The target was a nucleotide-binding protein from a Thorarchaeota archaeon.

Target sequence: MVPQIVILDTNILTVPAQFGIDIFEETERELETNIDFVILESVMRELERKFKNSSPAEKQKFRIALDLTNRCRIEKKMDSNNKSSVDEQILEFAKLSHGVIATNDKKLIEQAVSQGLPVLFLRGKKRLQLRGIIN

Starting minibinder sequence: NNDYLDDEDLSDEELEEEFLARRAARRRLRPAFARVDAEAAKKGGRGARIAGRLRAIAAARVLLLQDNPSIPPKFIIAELLDMRESLLAQ

Backbone model:
């Protein structure tokens, strides 16, 4: 059985600290299959930068998010040229891997929807919800 | 269609009804899509897969409404439209 790839962005990784939600359990409940949780290297760097630059009030949020990355596979292979934004890399990897994008960024959600890519997002501050169809 | 991270227009009860509608639709359509995909793999590729999935959505609508009378129809219909829109964007 090949697990379903789910690609986590930075702002879904902060959901557990913000709302007390286990994003891994919620993803498994919503998709009802085995999951390969993936973080792109560019997302990992963005998270590390945000932790380093965060105010004292926000550091715990990003520390918890960083700890959660230990439960994920870090994907280092992207099509080469690093002029692409983090969001562009996420969209491209989702296409190549047939992955589900997990994000609360409205702009990224709109981009995924417009391209027919499935996206998992926070609904009602208590659940992750899939929009679209897994390919 | 709801594309917000948080929709302040829905009550807690409406959010639960929406969740139940989406779950009912996905659970019915997952095996239907699997059958469509298997048939398309034998005969016709991507175009046949998309067309077959669209037919499966259309066929499921009546059954979902019949089988879920306690769920407001608007939530079932919205989920099926979201699925259709996703397929057409591919």
């Amino acid at each position: 059985m090949v697990p379903q790839i789910v690609i986590l962005d930075t702002n879904i990784l902060t959901v557990p600290a913000q709302f007390g939600i286990d994003i891994f359990e919620e993803t498994e409940r919503e998709l009802e299959t085995n999951i390969d949780f993936v973080i792109l290297e560019s997302v990992m760097r963005e998270l590390e930068r945000k932790f380093k630059n965060s105010s004292p009030a926000e550091k715990q949020k990003f520390r918890i998010a960083l700890d959660l990355t230990n439960r994920c596979r870090i994907e280092k292979k992207m099509d080469s040229n690093n002029k692409s934004s983090v969001d562009e890399q996420i969209l491209e990897f989702a296409k190549l891997s047939h992955g589900v994008i997990a994000t609360n960024d409205k702009k990224l959600i709109e981009q995924a929807v417009s391209q027919g890519l499935p996206v998992l997002f926070l609904r009602g501050k208590k659940r992750l919800q899939l929009r679209g169809i897994i390919n | 269609n709801n594309d917000y991270l948080d929709d302040e227009d829905l009550s807690d009860e409406e959010l639960e009804e929406e969740f139940l509608a989406r779950r009912a639709a996905r659970r019915r359509l997952r095996p239907a899509f699997a059958r469509v995909d298997a048939e398309a793999a034998k005969k016709g590729g991507r175009g046949a897969r998309i067309a077959g999935r669209l037919r499966a959505i259309a066929a499921a609508r009546v059954l979902l409404l019949q089988d879920n009378p306690s769920i407001p129809p608007k939530f079932i219909i919205a989920e099926l439209l979201d699925m259709r829109e996703s397929l057409l964007a591919q």

All structures here were modeled, and all effects on binding are predictions that have not been tested experimentally.

The L87→R design was predicted to bind far less strongly than the starting binder, which served as the baseline. L87, on the binder's third helix, had rested against the target's I133, and with arginine there the binder found no reliable placement. A charged group was probably a poor substitute in this pairing of two hydrophobic side chains. Leucine stayed.

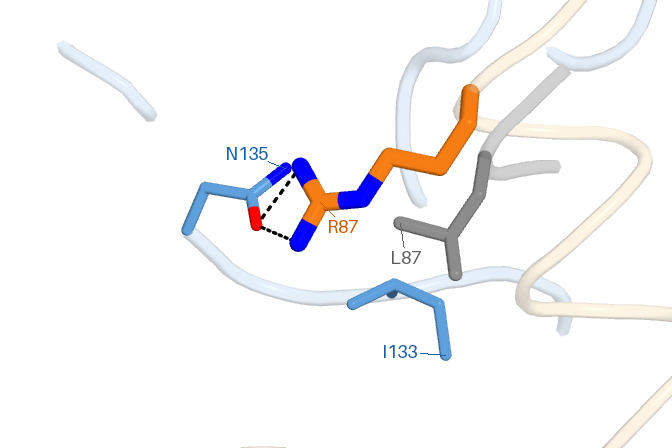
L87→R near target I133 and N135, with the old side chain in gray, the new one in orange and target residues in blue. These views use one predicted model apiece and draw its polar contacts as dashes; a bond that most other predictions lack is treated as absent in the text.

The affinity of L5→Q/L87→R was estimated to be far below the baseline's. L5, in the binder's opening loop, had touched target N104, and once again the modeled complex was too uncertain to read. Since L87→R had been damaging alone, this said little about glutamine at position 5, except that it offered no rescue.

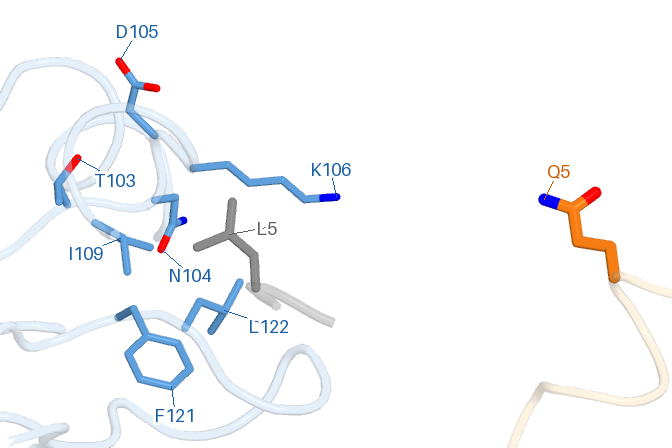
L5→Q laid onto the earlier design's pose, with target residues including N104, K106, I109 and F121.

With L65→V included, the binder was expected to outbind the baseline. Position 65 lay on its second helix, and neither side chain made lasting contact with the target, so the contacts did not explain the gain. The smaller valine may have altered how the binder's helices fitted together. This design became the baseline.

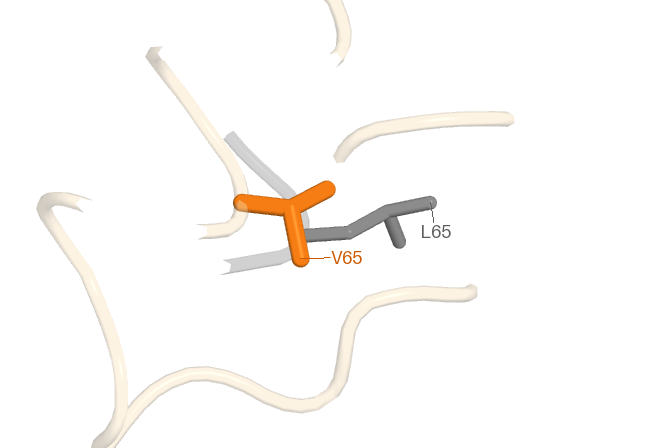
L65→V, with no target residue close enough to be drawn.

With L15→A applied, predicted binding was greatly reduced. L15, on the binder's first helix, had leaned on target R123, while alanine kept no consistent contact. Binder D7 also lost its packing and salt bridge with R123, and binder D82 its hydrogen bond to the backbone of target G132. Arginine has a hydrocarbon stalk beneath its charged tip, and alanine was probably too short to cover it as leucine had.

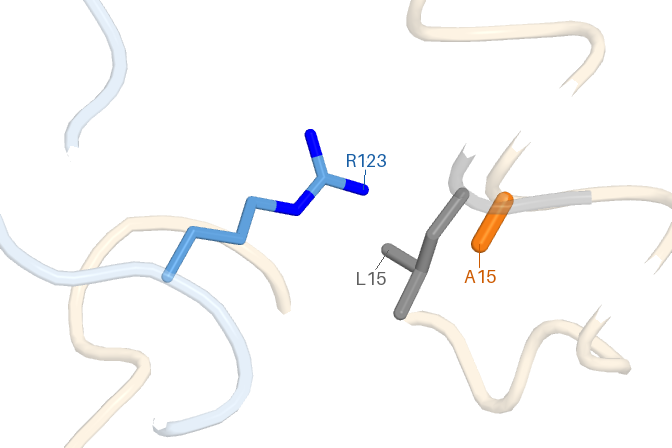
L15→A beside target R123.

L10→A/R22→Y probably bound far less strongly, judging by the models. In the binder's opening loop, alanine gave up a light touch on target R123. On the first helix, tyrosine preserved R22's packing against target Q129 and its hydrogen bond to the L130 backbone, but met target E30 with packing and a hydrogen bond in place of a salt bridge. The bridge from binder D12 to target K126 also disappeared. Lost charge pairing was a plausible cause, though the effects of the two changes could not be separated.

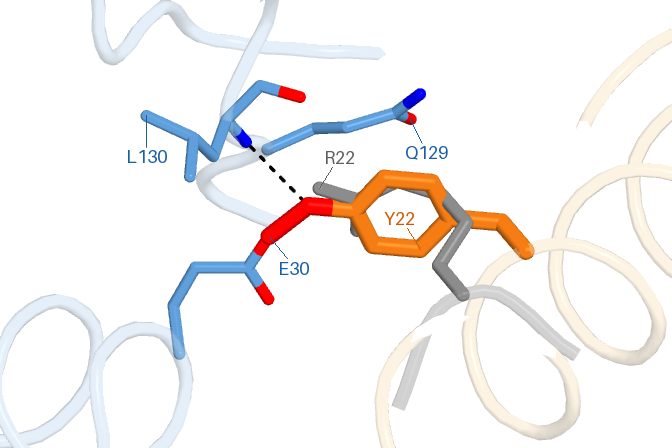
R22→Y with target E30, Q129 and L130.

For R53→I, estimated affinity was much lower than the baseline's. R53 had reached from the binder's second helix to hydrogen-bond with the backbone of target I134, and the new design had no dependable binding position. Isoleucine is shorter and its side chain cannot donate a hydrogen bond, which suggested a need for reach and a polar tip here.

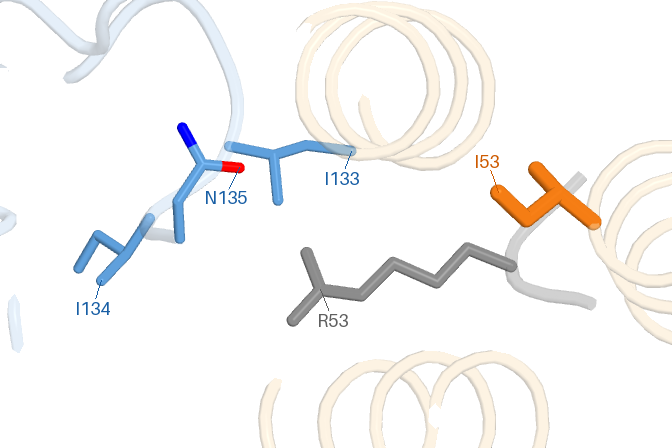
R53→I superimposed on the earlier design's pose, near target I133, I134 and N135.

A binder carrying F19→Y/R23→D was expected to fall far short of the baseline. Both changes were on its first helix. Tyrosine still lay against target R127, but traded phenylalanine's packing on target R29 for a hydrogen bond. Aspartate lost the contact R23 had made with target E32. Placing a negative charge near that glutamate may have been costly, although the tyrosine could also have contributed.

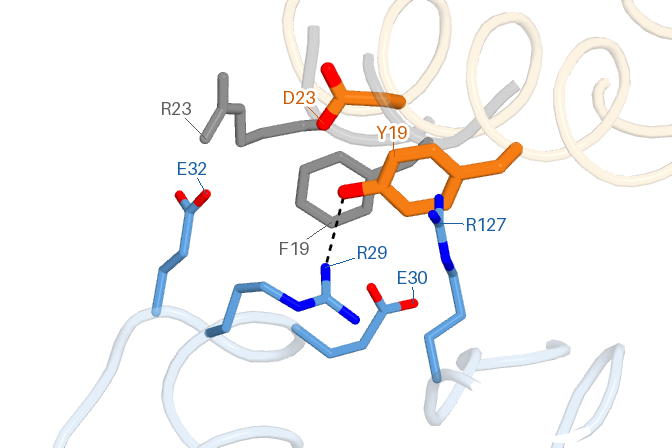
F19→Y/R23→D with target R29, E30, E32 and R127.

After M83→F/Q90→W, modeled binding was sharply weakened. M83, on the binder's third helix, had nestled against target I133, while the terminal Q90 had touched target G116 and hydrogen-bonded to N135. No convincing arrangement of the complex emerged with the replacements. Either bulky ring might have crowded a space that suited a slimmer, flexible side chain.

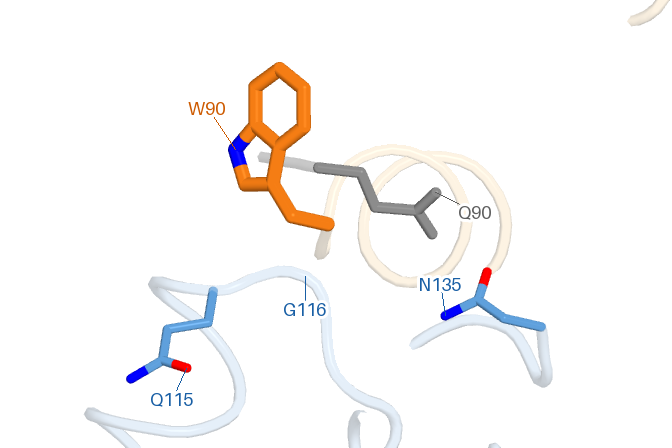
Q90→W laid onto the earlier design's pose, beside target Q115, G116 and N135.

The R30→N/M83→F design was predicted to bind much more weakly. The binder's R30 had formed a salt bridge from the first helix to target E32, something neutral asparagine cannot do, and M83 had contacted target I133. The new placement was too uncertain to show what replaced those contacts. Two poor designs now shared M83→F, which cast suspicion on it without isolating it.

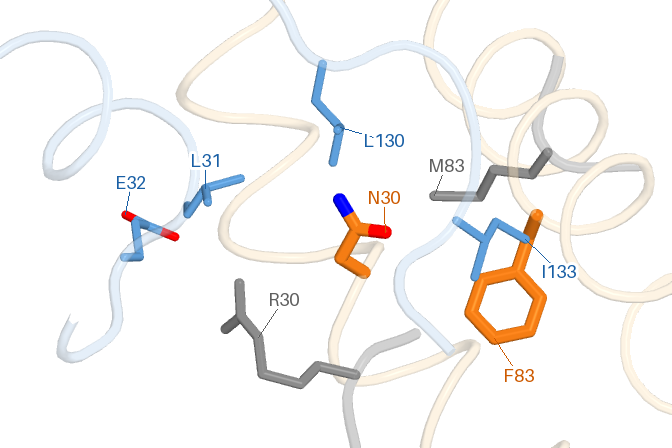
R30→N/M83→F overlaid on the earlier design's pose, with target L31, E32, L130 and I133.

The estimated affinity of R49→Q/R53→M was far beneath that of the baseline. On the binder's second helix, R49 had only grazed target N135, while R53 had bonded to the I134 backbone. The design settled into no clear position on the target. Methionine offers more reach than isoleucine but still no hydrogen-bond donor, so the result fitted a need for a polar tip at 53, though R49→Q clouded that reading.

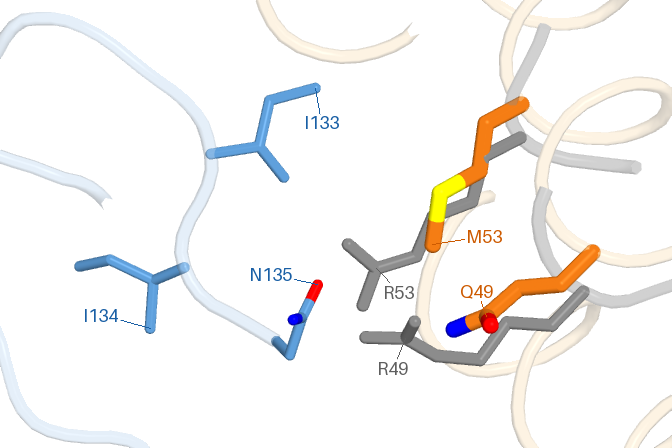
R49→Q/R53→M near target I133, I134 and N135.

With E17→Q/R28→F in place, the binder was expected to outperform the baseline. Neither first-helix position held a steady contact with the target before or after, but the binder's opening loop gained packing: Y4 against target F121, L5 against E110 and L10 against R123. Meanwhile, binder D7 lost its salt bridge to R123, and binder R22 and R26 lost hydrogen bonds to the target backbone at L130 and G132, respectively. The benefit appeared indirect and could not be assigned to either change. Both joined L65→V in the baseline.

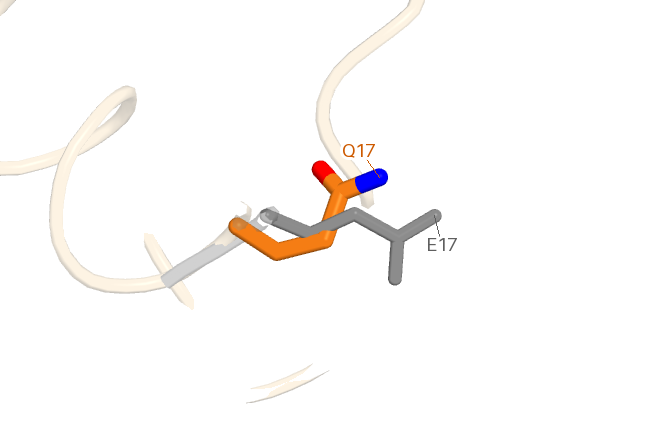
E17→Q, with no target residue near enough to appear.

With R26→I applied, computed binding was reduced. From the binder's first helix, R26 had formed a salt bridge with target E30, hydrogen-bonded to the backbones of E30 and L130, and lain against L130. Isoleucine touched target I134 instead. Binder R22 and R30 picked up hydrogen bonds to the target backbone, but these apparently could not replace an arginine that tied two stretches of the target together.

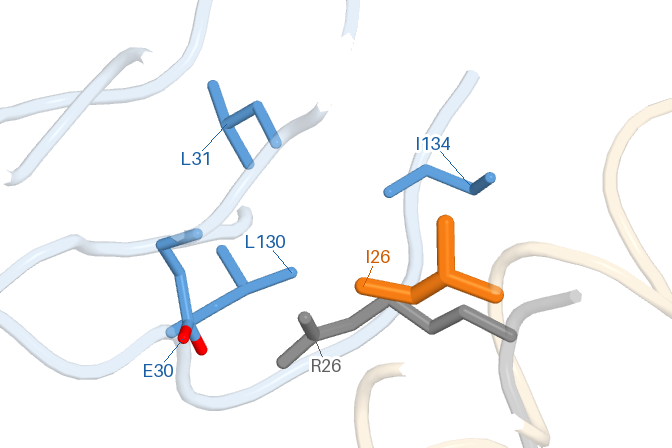
R26→I among target E30, L31, L130 and I134.

In the models, L87→V probably bound less strongly. Valine only brushed target I133, where leucine had packed against it, and binder Y4 and L5 lost contacts in the opening loop. Together with the larger setback from arginine, this suggested that position 87 needed both hydrophobic character and enough length to reach its partner.

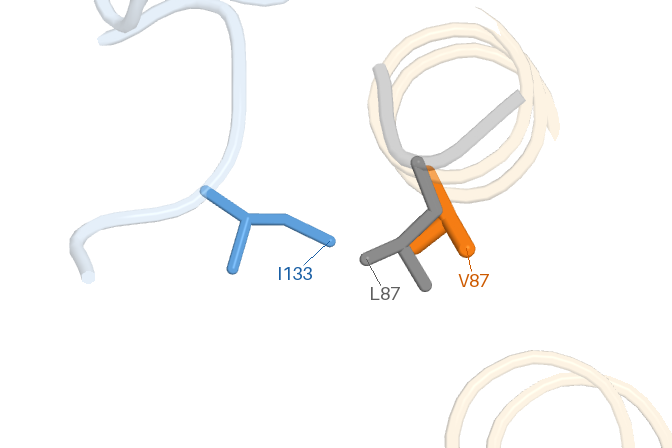
L87→V beside target I133.

The affinity of F33→H/Q90→R was estimated to be lower than the baseline's. On the binder's first helix, histidine made only glancing contact with target I133, which phenylalanine had covered. Arginine at 90 stayed against target G116 and added hydrogen bonds to the backbones of G116 and I133. Weaker hydrophobic packing may have outweighed those new bonds, though neither change was tried alone.

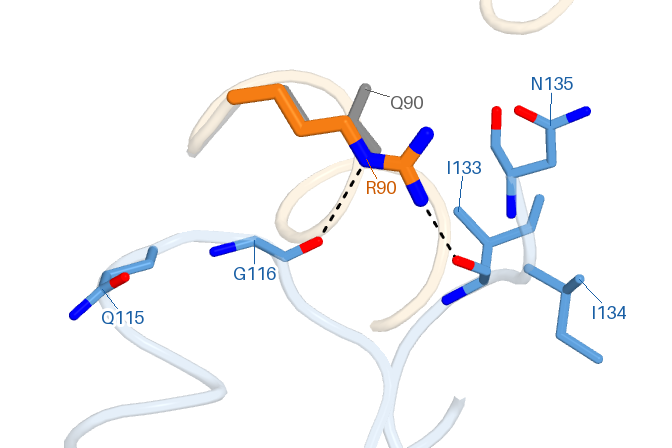
Q90→R with target Q115, G116, I133, I134 and N135.

A binder containing E16→K was expected to track the baseline closely. E16, on its first helix, had formed salt bridges with target R29 and R127, and lysine found no regular partner. Binder L5, L15 and F19 also lost some packing. However, binder D3 gained a salt bridge to target R123 and a hydrogen bond to Q129, which may have compensated. Exposed salt bridges can also be worth little, because water competes for the charges. The change was not kept.

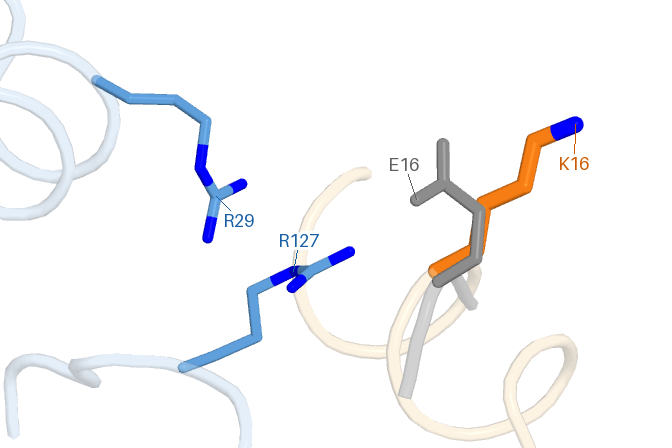
E16→K near target R29 and R127.

With D82→I, predicted binding was about maintained. On the binder's third helix, D82 had met target R131 through packing, a salt bridge and a backbone hydrogen bond. Isoleucine retained only the packing, so contact with the arginine's stalk may have served about as well as pairing with its charge. The baseline kept aspartate.

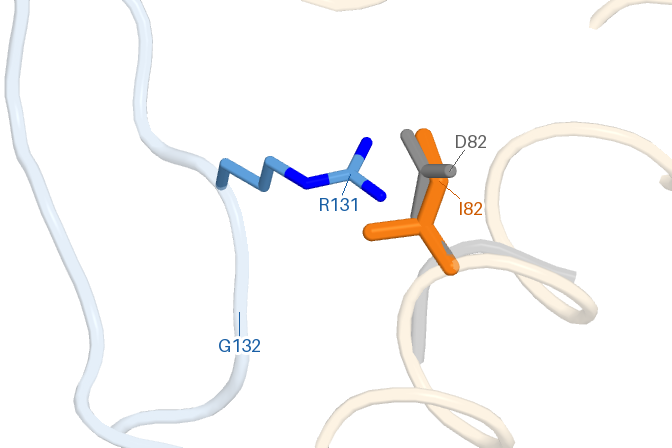
D82→I beside target R131 and G132.

The S86→N/L87→Y design was predicted to bind far less strongly. On the binder's third helix, serine had only skimmed the target, whereas asparagine hydrogen-bonded to target R131 and packed against R131 and G132. Tyrosine still contacted target I133, but binder F33 no longer did, and binder L5 and L10 lost contacts too. One or both larger side chains may have disturbed the fit around I133.

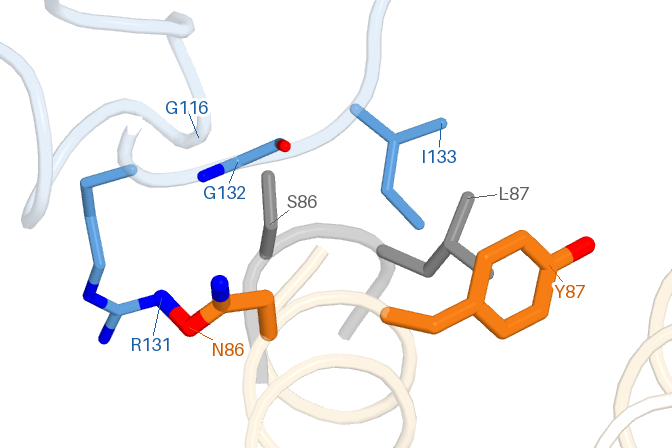
S86→N/L87→Y with target G116, R131, G132 and I133.

For R22→M/R53→K, estimated affinity fell below the baseline's. Methionine on the binder's first helix stayed against target Q129, but lost arginine's hydrogen bond to it, along with the packing and salt bridge at target E30. On the second helix, R53 had only lightly touched target I133 and N135 in this baseline, and lysine hydrogen-bonded to N135. As with R22→Y, the missing E30 bridge was a plausible cause, but a second change again prevented a firm conclusion.

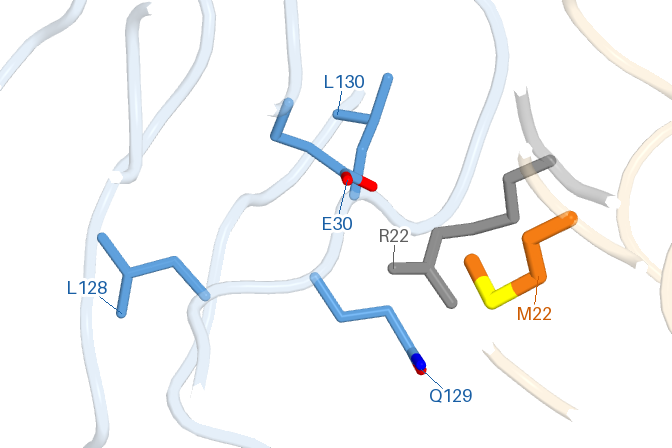
R22→M with target E30, L128, Q129 and L130.

The best design overall was E17→Q/R28→F/L65→V, which was predicted to bind far better than the starting binder and had a confidently modeled interface.

Final sequence: NNDYLDDEDLSDEELEQEFLARRAARRFLRPAFARVDAEAAKKGGRGARIAGRLRAIAAARVLLVQDNPSIPPKFIIAELLDMRESLLAQ

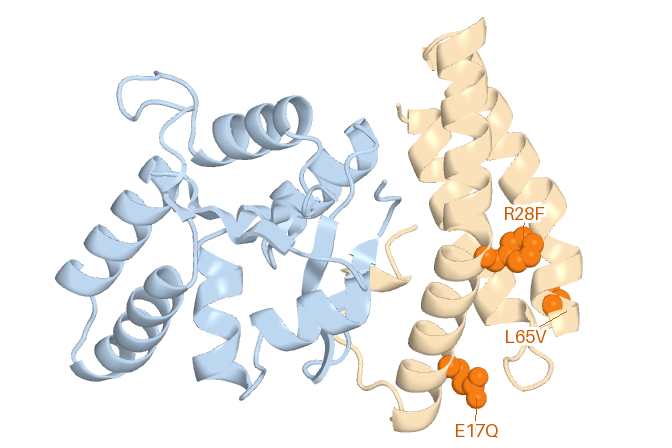
The whole final complex, with the target in pale blue, the binder in pale orange and the side chains that differ from the start as orange spheres.

For this target, the predictions favored a closely fitted hydrophobic cluster around its I133, supplied by binder F33, M83 and L87. The evidence was clearest at 87, where leucine beat both a shorter side chain and a charged one. They also favored binder arginines facing the target's acidic E30 and E32. R26 had the most direct support, pairing with E30 while bonding to the target backbone, and R22, R23 and R27 completed that patch.

Elsewhere, the favored binder had a leucine at 15 to cover target R123, F19 against target R29 and R127, and an opening loop that packed through Y4, L5 and L10. A long, positively charged side chain seemed preferable to a hydrophobic one at binder position 53. The salt bridges from binder E16 and D82 could each be given up with little predicted cost.

The predictions argued against shortening binder L15 or L87, or putting isoleucine at 26 or 53. Less directly, they argued against removing the charge at 22, placing an acid near target E32, or adding large rings around target I133. All the retained changes lay at positions without steady target contact, so the favored approach was to preserve the side chains that carried the interface and look for gains in the helices supporting them.